The starting design is a helical minibinder of 79 residues, modelled against a nuclease from a Magnetococcales bacterium, possibly a single domain of it.

Target: MKIILTLIILLLSKTAYANESVISATVLRIIDGDTIEVKAHPWPGFNPVIKIRLLAIDTPELKGKCPQEKKLAIQAKEYLTSITPSSVMLHEVQYGKYAGRLLAEIHADDINLSNALIEKGYARAYDGGQRQGWCP

Starting binder: FEELLAARDELLRQIAEIDRQSDEYTEAEVEELHQEARRILRELKKGADAREMVFWAVVPGQMERQFAGIERKVREARQ

Every structure and outcome here comes from computation, with nothing measured at the bench.

The binder's third helix lies across the target's strands and loops. Its Ala50 meets target Ser21, Ile23 and Val93, its Val54 sits among Pro42, Pro48, Ile50 and Leu102, and its Ala57 makes a main-chain hydrogen bond with Gly100. Binder Phe1 and Phe55 both lean on target Trp43 and Phe46, while the first two helices meet the target's hydrophobic N-terminal stretch. Each round modifies the template, meaning the best design so far.

## Round 1: Gly47 and Gly61

Changing glycine 47 to glutamine and glycine 61 to asparagine sends predicted binding far below the template's. Binder Gly47 sits in a loop with no steady partner, and Gly61 only grazes target Ala99. The variant cannot be placed reliably, so contacts offer no explanation, though the loop may need glycine's backbone freedom.

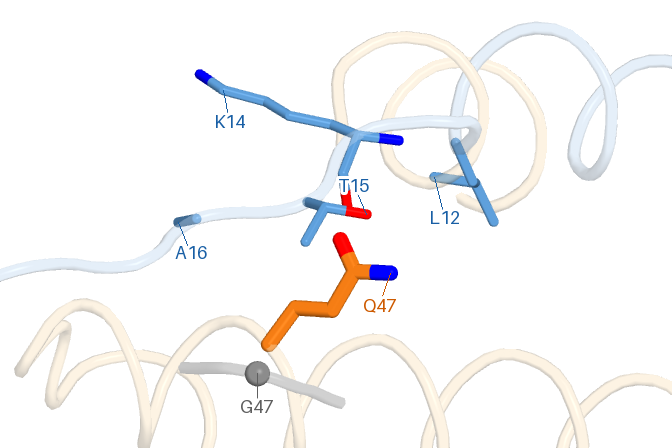
Glycine 47 to glutamine, overlaid on the earlier pose, with the old residue gray, the new orange, and target Leu12, Lys14, Thr15 and Ala16 blue. Here and below, any dashes link polar atoms that lie close in one sampled model; only those that persist from model to model count as bonds in the text.

## Round 2: Ala50

Against the template, alanine 50 to leucine is predicted to be worse. Leucine keeps target Ile23 and Val93 but loses Ser21, which suggests a spot too shallow for a larger side chain.

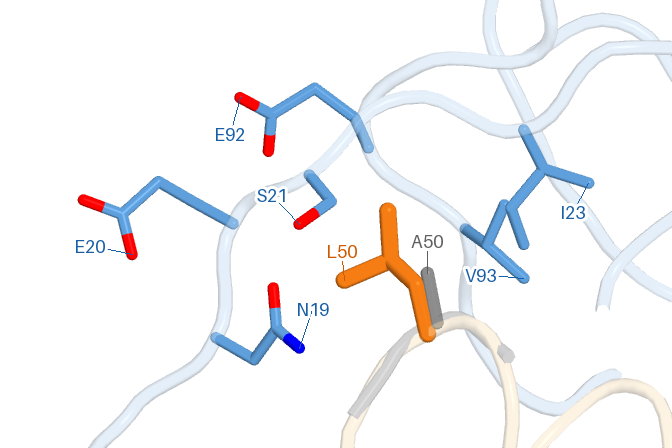
Alanine 50 to leucine, beside target Ser21, Ile23 and Val93.

## Round 3: Phe1 and Phe55

With phenylalanine 1 to tyrosine and phenylalanine 55 to tyrosine introduced, predicted affinity falls. Both rings still meet target Trp43 and Phe46, while binder Glu52 gains Trp43 and binder Ala48 loses target Tyr95. Hydroxyls may be unwelcome in this aromatic cluster, but the two replacements cannot be judged separately.

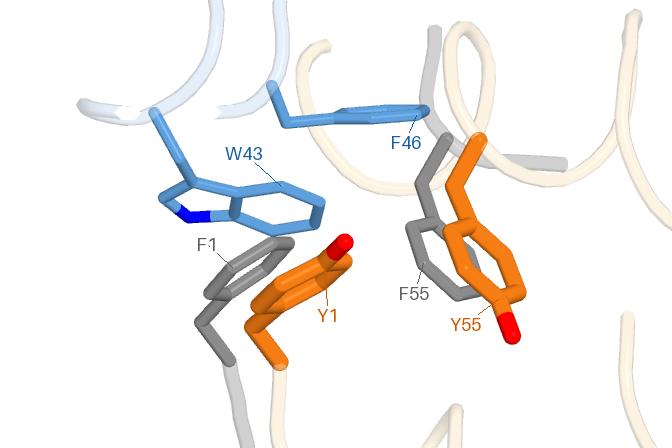
Phenylalanines 1 and 55 to tyrosine, with target Trp43 and Phe46.

## Round 4: Glu3 and Phe55

For glutamate 3 to leucine with phenylalanine 55 to leucine, computed binding is weaker. Position 3, previously free, now brushes target Leu12. Leu55 holds target Phe46 but lets go of Trp43, which binder Glu52 picks up, and contacts from the third helix to target Ser21 and Leu102 drop away. Losing the ring that spans both aromatics is the likelier cause.

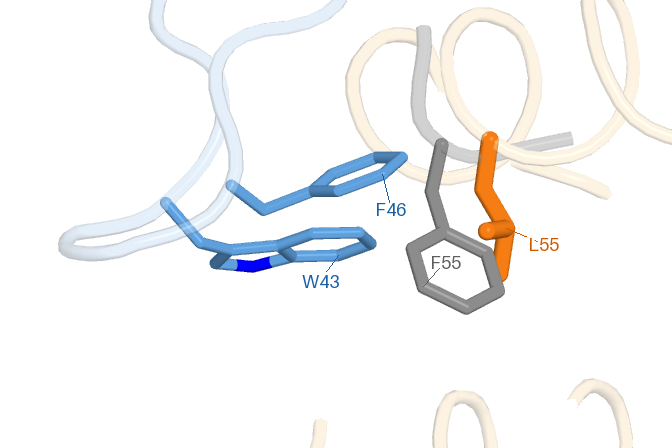
Phenylalanine 55 to leucine, with target Trp43 and Phe46.

## Round 5: Phe1

The phenylalanine 1 to tryptophan variant is expected to bind worse. Its partners remain target Trp43 and Phe46, so the contacts do not show why; perhaps the indole is too bulky.

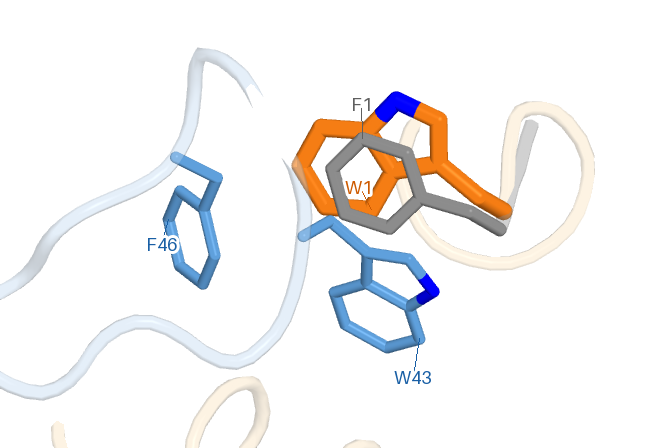
Phenylalanine 1 to tryptophan, with target Trp43 and Phe46.

## Round 6: Leu4 and Gln14

Changing leucine 4 to glutamine and glutamine 14 to arginine is about neutral for predicted binding. Position 4 loosens its hold on target Trp43, and position 14 leaves target Leu5. The pose shifts and binder Glu52 reaches Trp43, possibly compensating. The template stays as it is.

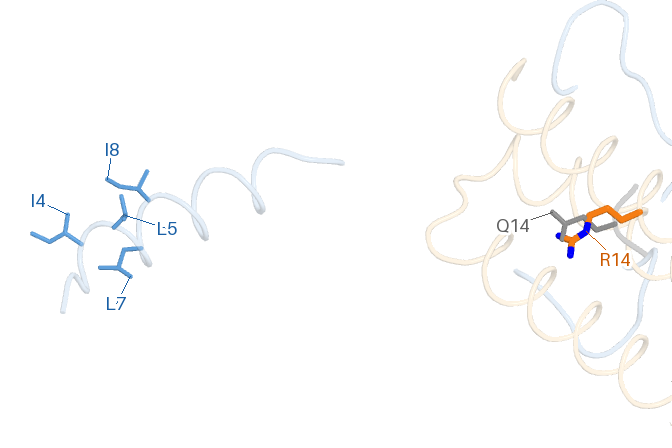
Glutamine 14 to arginine, near target Ile4, Leu5, Leu7 and Ile8.

## Round 7: Tyr25 and Glu32

Tyrosine 25 to serine with glutamate 32 to arginine leaves modelled binding roughly level with the template's. Neither position engages the target steadily before or after, and a new contact between binder Gln21 and target Met1 brings no evident benefit.

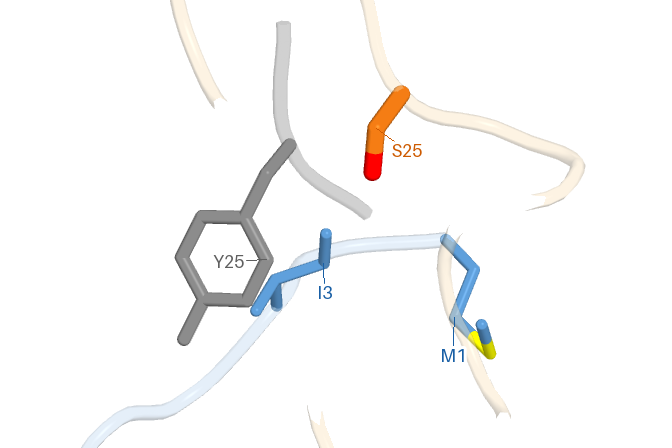
Tyrosine 25 to serine, with target Met1 and Ile3.

## Round 8: Ala7 and Ala48

Compared with the template, alanine 7 to isoleucine plus alanine 48 to glycine gives a worse prediction. Ile7 rests against target Ile8 and Leu12, where alanine only skimmed Leu12, but Gly48 gives up target Tyr95. That loss, or a floppier binder loop, may outweigh the added packing.

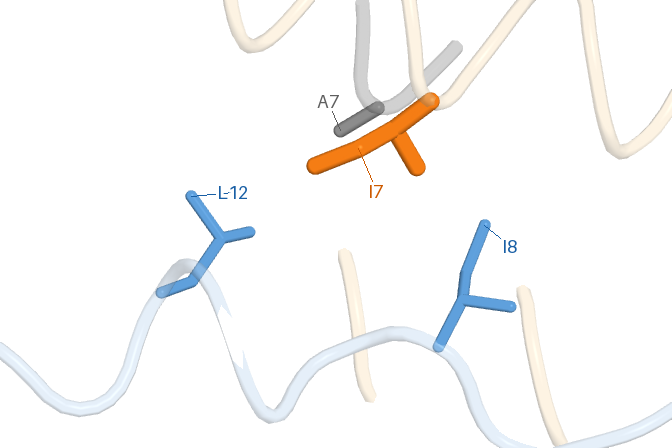
Alanine 7 to isoleucine, with target Ile8 and Leu12.

## Round 9: Val54

With valine 54 to isoleucine, predicted affinity holds about steady. Isoleucine keeps valine's partners and adds target Ile23 and Ala40, while binder Gln14 hydrogen-bonds to the backbone of target Thr6. The hydrophobic pocket seems to accept the extra carbon without rewarding it, and valine stays.

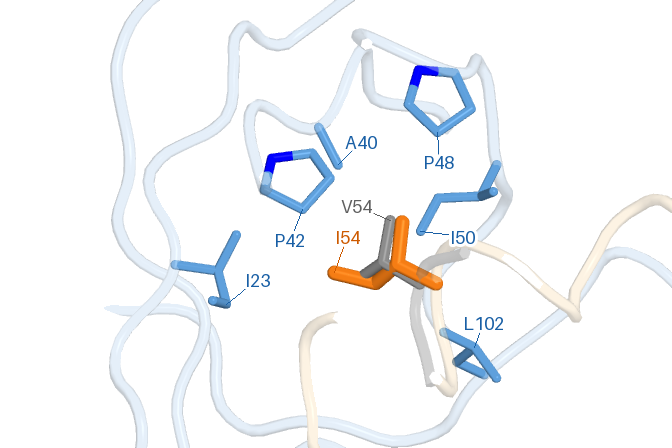
Valine 54 to isoleucine, among target Ile23, Ala40, Pro42, Pro48, Ile50 and Leu102.

## Round 10: Glu36

Computed binding for glutamate 36 to aspartate is essentially unaltered. The shorter acid nearly loses target Leu5, suggesting that this pairing of charged and hydrophobic side chains contributes little.

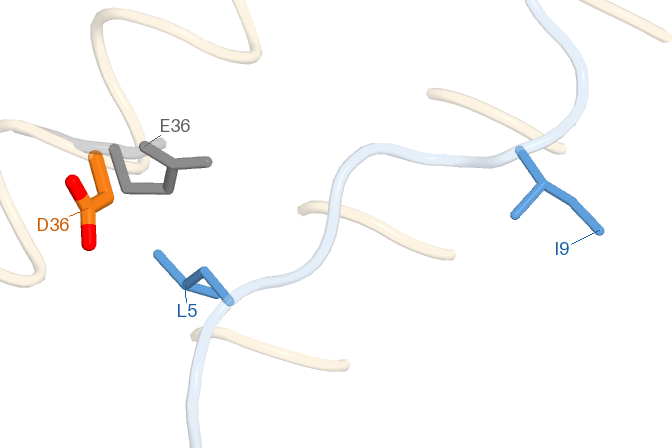
Glutamate 36 to aspartate, near target Leu5 and Ile9.

## Round 11: Phe1 and Glu36

The variant with phenylalanine 1 to leucine and glutamate 36 to arginine is predicted to bind better. Leu1 keeps target Trp43 and Phe46, position 36 trades target Leu5 for Leu7, and binder Gln14 gains a hydrogen bond to the backbone of target Thr6. A compact hydrophobe may fit position 1 better, consistent with the tyrosine and tryptophan results, but arginine's long chain could equally be responsible. Both replacements enter the template.

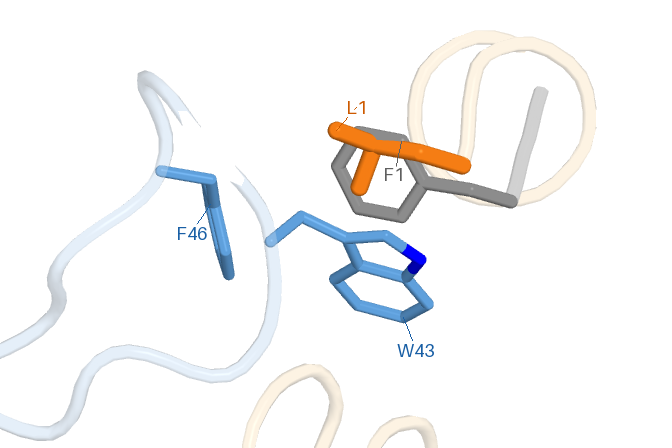
Phenylalanine 1 to leucine, with target Trp43 and Phe46.

## Round 12: Pro60

The proline 60 to glutamate change helps predicted binding and is carried forward. Glu60 settles against target Ala99, which proline hardly reached. Along the same helix, Glu52 gains target Trp43, Val58 gains Pro48 and Glu64 gains Ala99. In exchange, binder Leu1 loses target Phe46, Ala48 loses Tyr95, and Glu29 loses a salt bridge to Lys2. Proline lacks the amide hydrogen a helix needs, so removing it plausibly lets the third helix lie more evenly on the target.

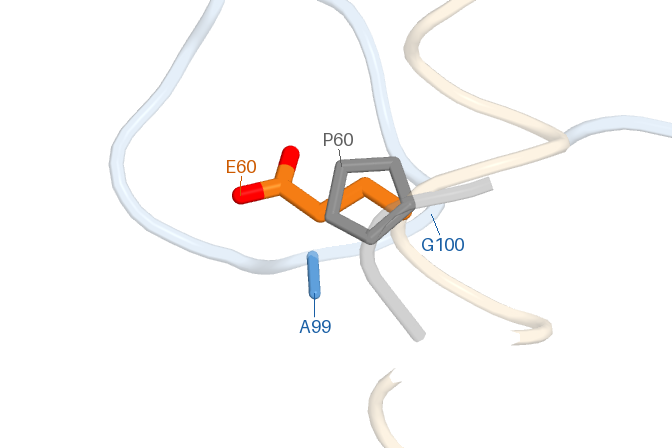
Proline 60 to glutamate, beside target Ala99 and Gly100.

## Round 13: Val58

Valine 58 to serine leaves predicted binding about flat against the new template. Serine still meets target Pro48, and binder Val54 picks up Pro48 and Ile50, which may offset the smaller side chain.

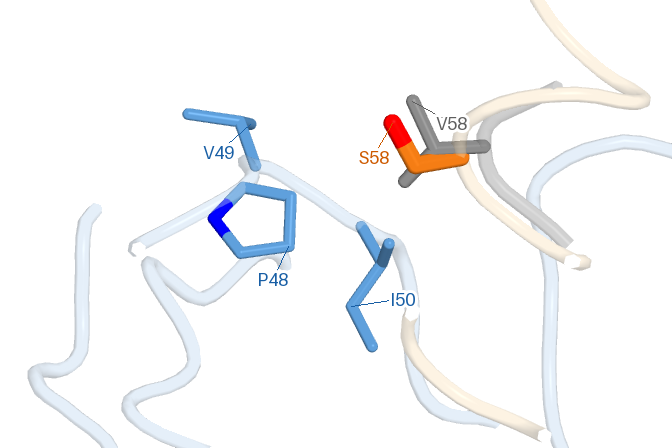
Valine 58 to serine, with target Pro48, Val49 and Ile50.

## Round 14: Ala7

Set beside the template, alanine 7 to valine is modelled as roughly equivalent. Neither side chain has a lasting target partner, and a new contact from binder Tyr25 to target Lys2 makes no apparent difference.

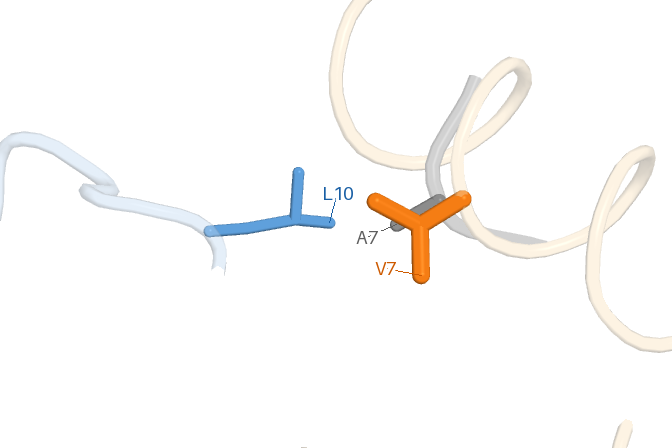
Alanine 7 to valine, with target Leu10.

## Round 15: Gln21 and Gly61

With glutamine 21 to arginine and glycine 61 to glutamate, expected affinity scarcely moves. Position 21, previously free, grazes target Met1. Glu61 lies against target Gly100, where glycine only brushed Ala99 and Gly100. Binder Val54 gains target Pro48 as Ala50 loses Ser21. Since position 61 can take a side chain, Gly47 becomes the stronger suspect in round 1, although both the replacement and the template differ here.

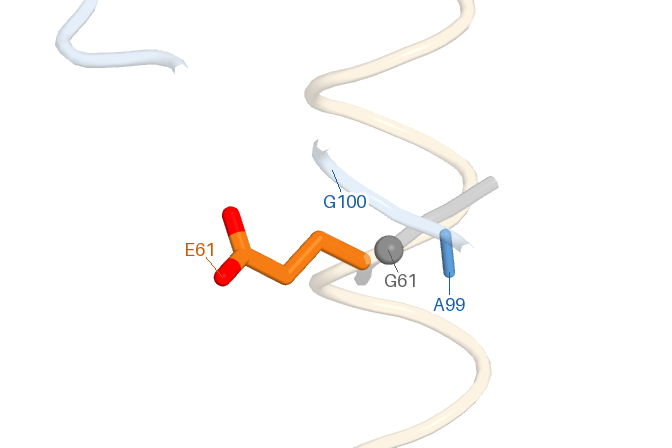
Glycine 61 to glutamate, beside target Ala99 and Gly100.

## Round 16: Lys45 and Val58

For lysine 45 to aspartate with valine 58 to isoleucine, computed binding is weaker. Asp45 keeps target Tyr95 and adds a hydrogen bond to it, and Ile58 reaches target Ile50 as well as Pro48. These gains do not explain the decline; the charge reversal or crowding at position 58 might.

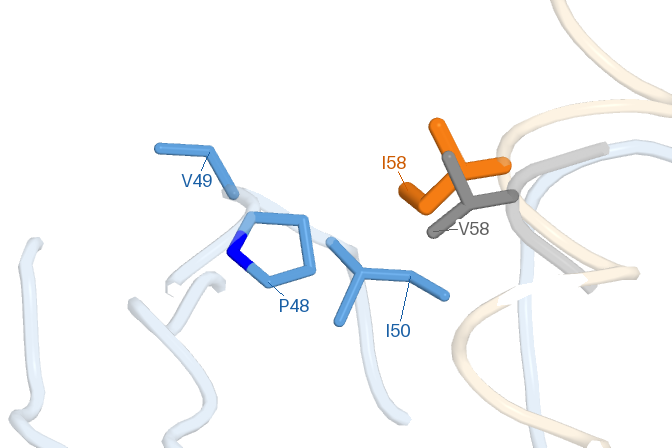
Valine 58 to isoleucine, with target Pro48, Val49 and Ile50.

## The final design and what the target wants

The best design comes from round 12 and carries phenylalanine 1 to leucine, glutamate 36 to arginine and proline 60 to glutamate. Its predicted binding is far better than the starting design's, and its interface is modelled with confidence.

Final binder: LEELLAARDELLRQIAEIDRQSDEYTEAEVEELHQRARRILRELKKGADAREMVFWAVVEGQMERQFAGIERKVREARQ

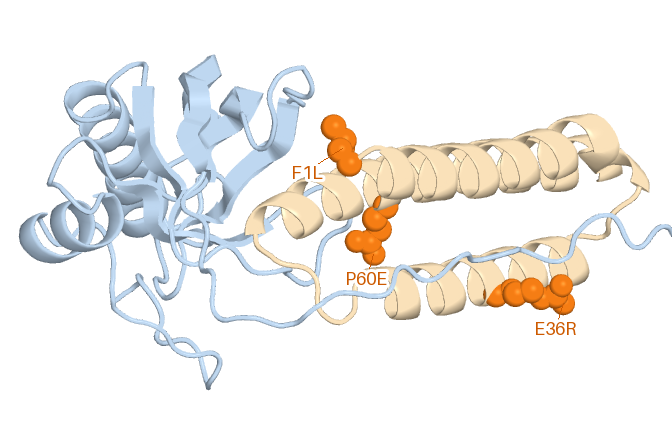
The final complex, with the target pale blue, the binder pale orange and the side chains that differ from the start as orange spheres.

The predictions favor an interface carried by the binder's third helix, with glutamate in place of proline at position 60, against target Ala99. They prefer a small alanine at 50, accept valine or isoleucine in the pocket at 54, and appear to want phenylalanine at 55 across target Trp43 and Phe46, though that position is only varied alongside others. Binder Arg51, Met53, the Ala57 backbone and a salt bridge from Glu52 to target Lys14 add to this face, all untested by replacement.

Away from that helix, the predictions favor leucine at 1 together with arginine at 36, and seem largely indifferent to several other replacements facing the target's N-terminal stretch. They argue against tryptophan at 1 and leucine at 50. On the weaker evidence of paired replacements, they also argue against tyrosines in the aromatic cluster and against disturbing binder Lys45, Gly47 and Ala48 around the turn into the third helix.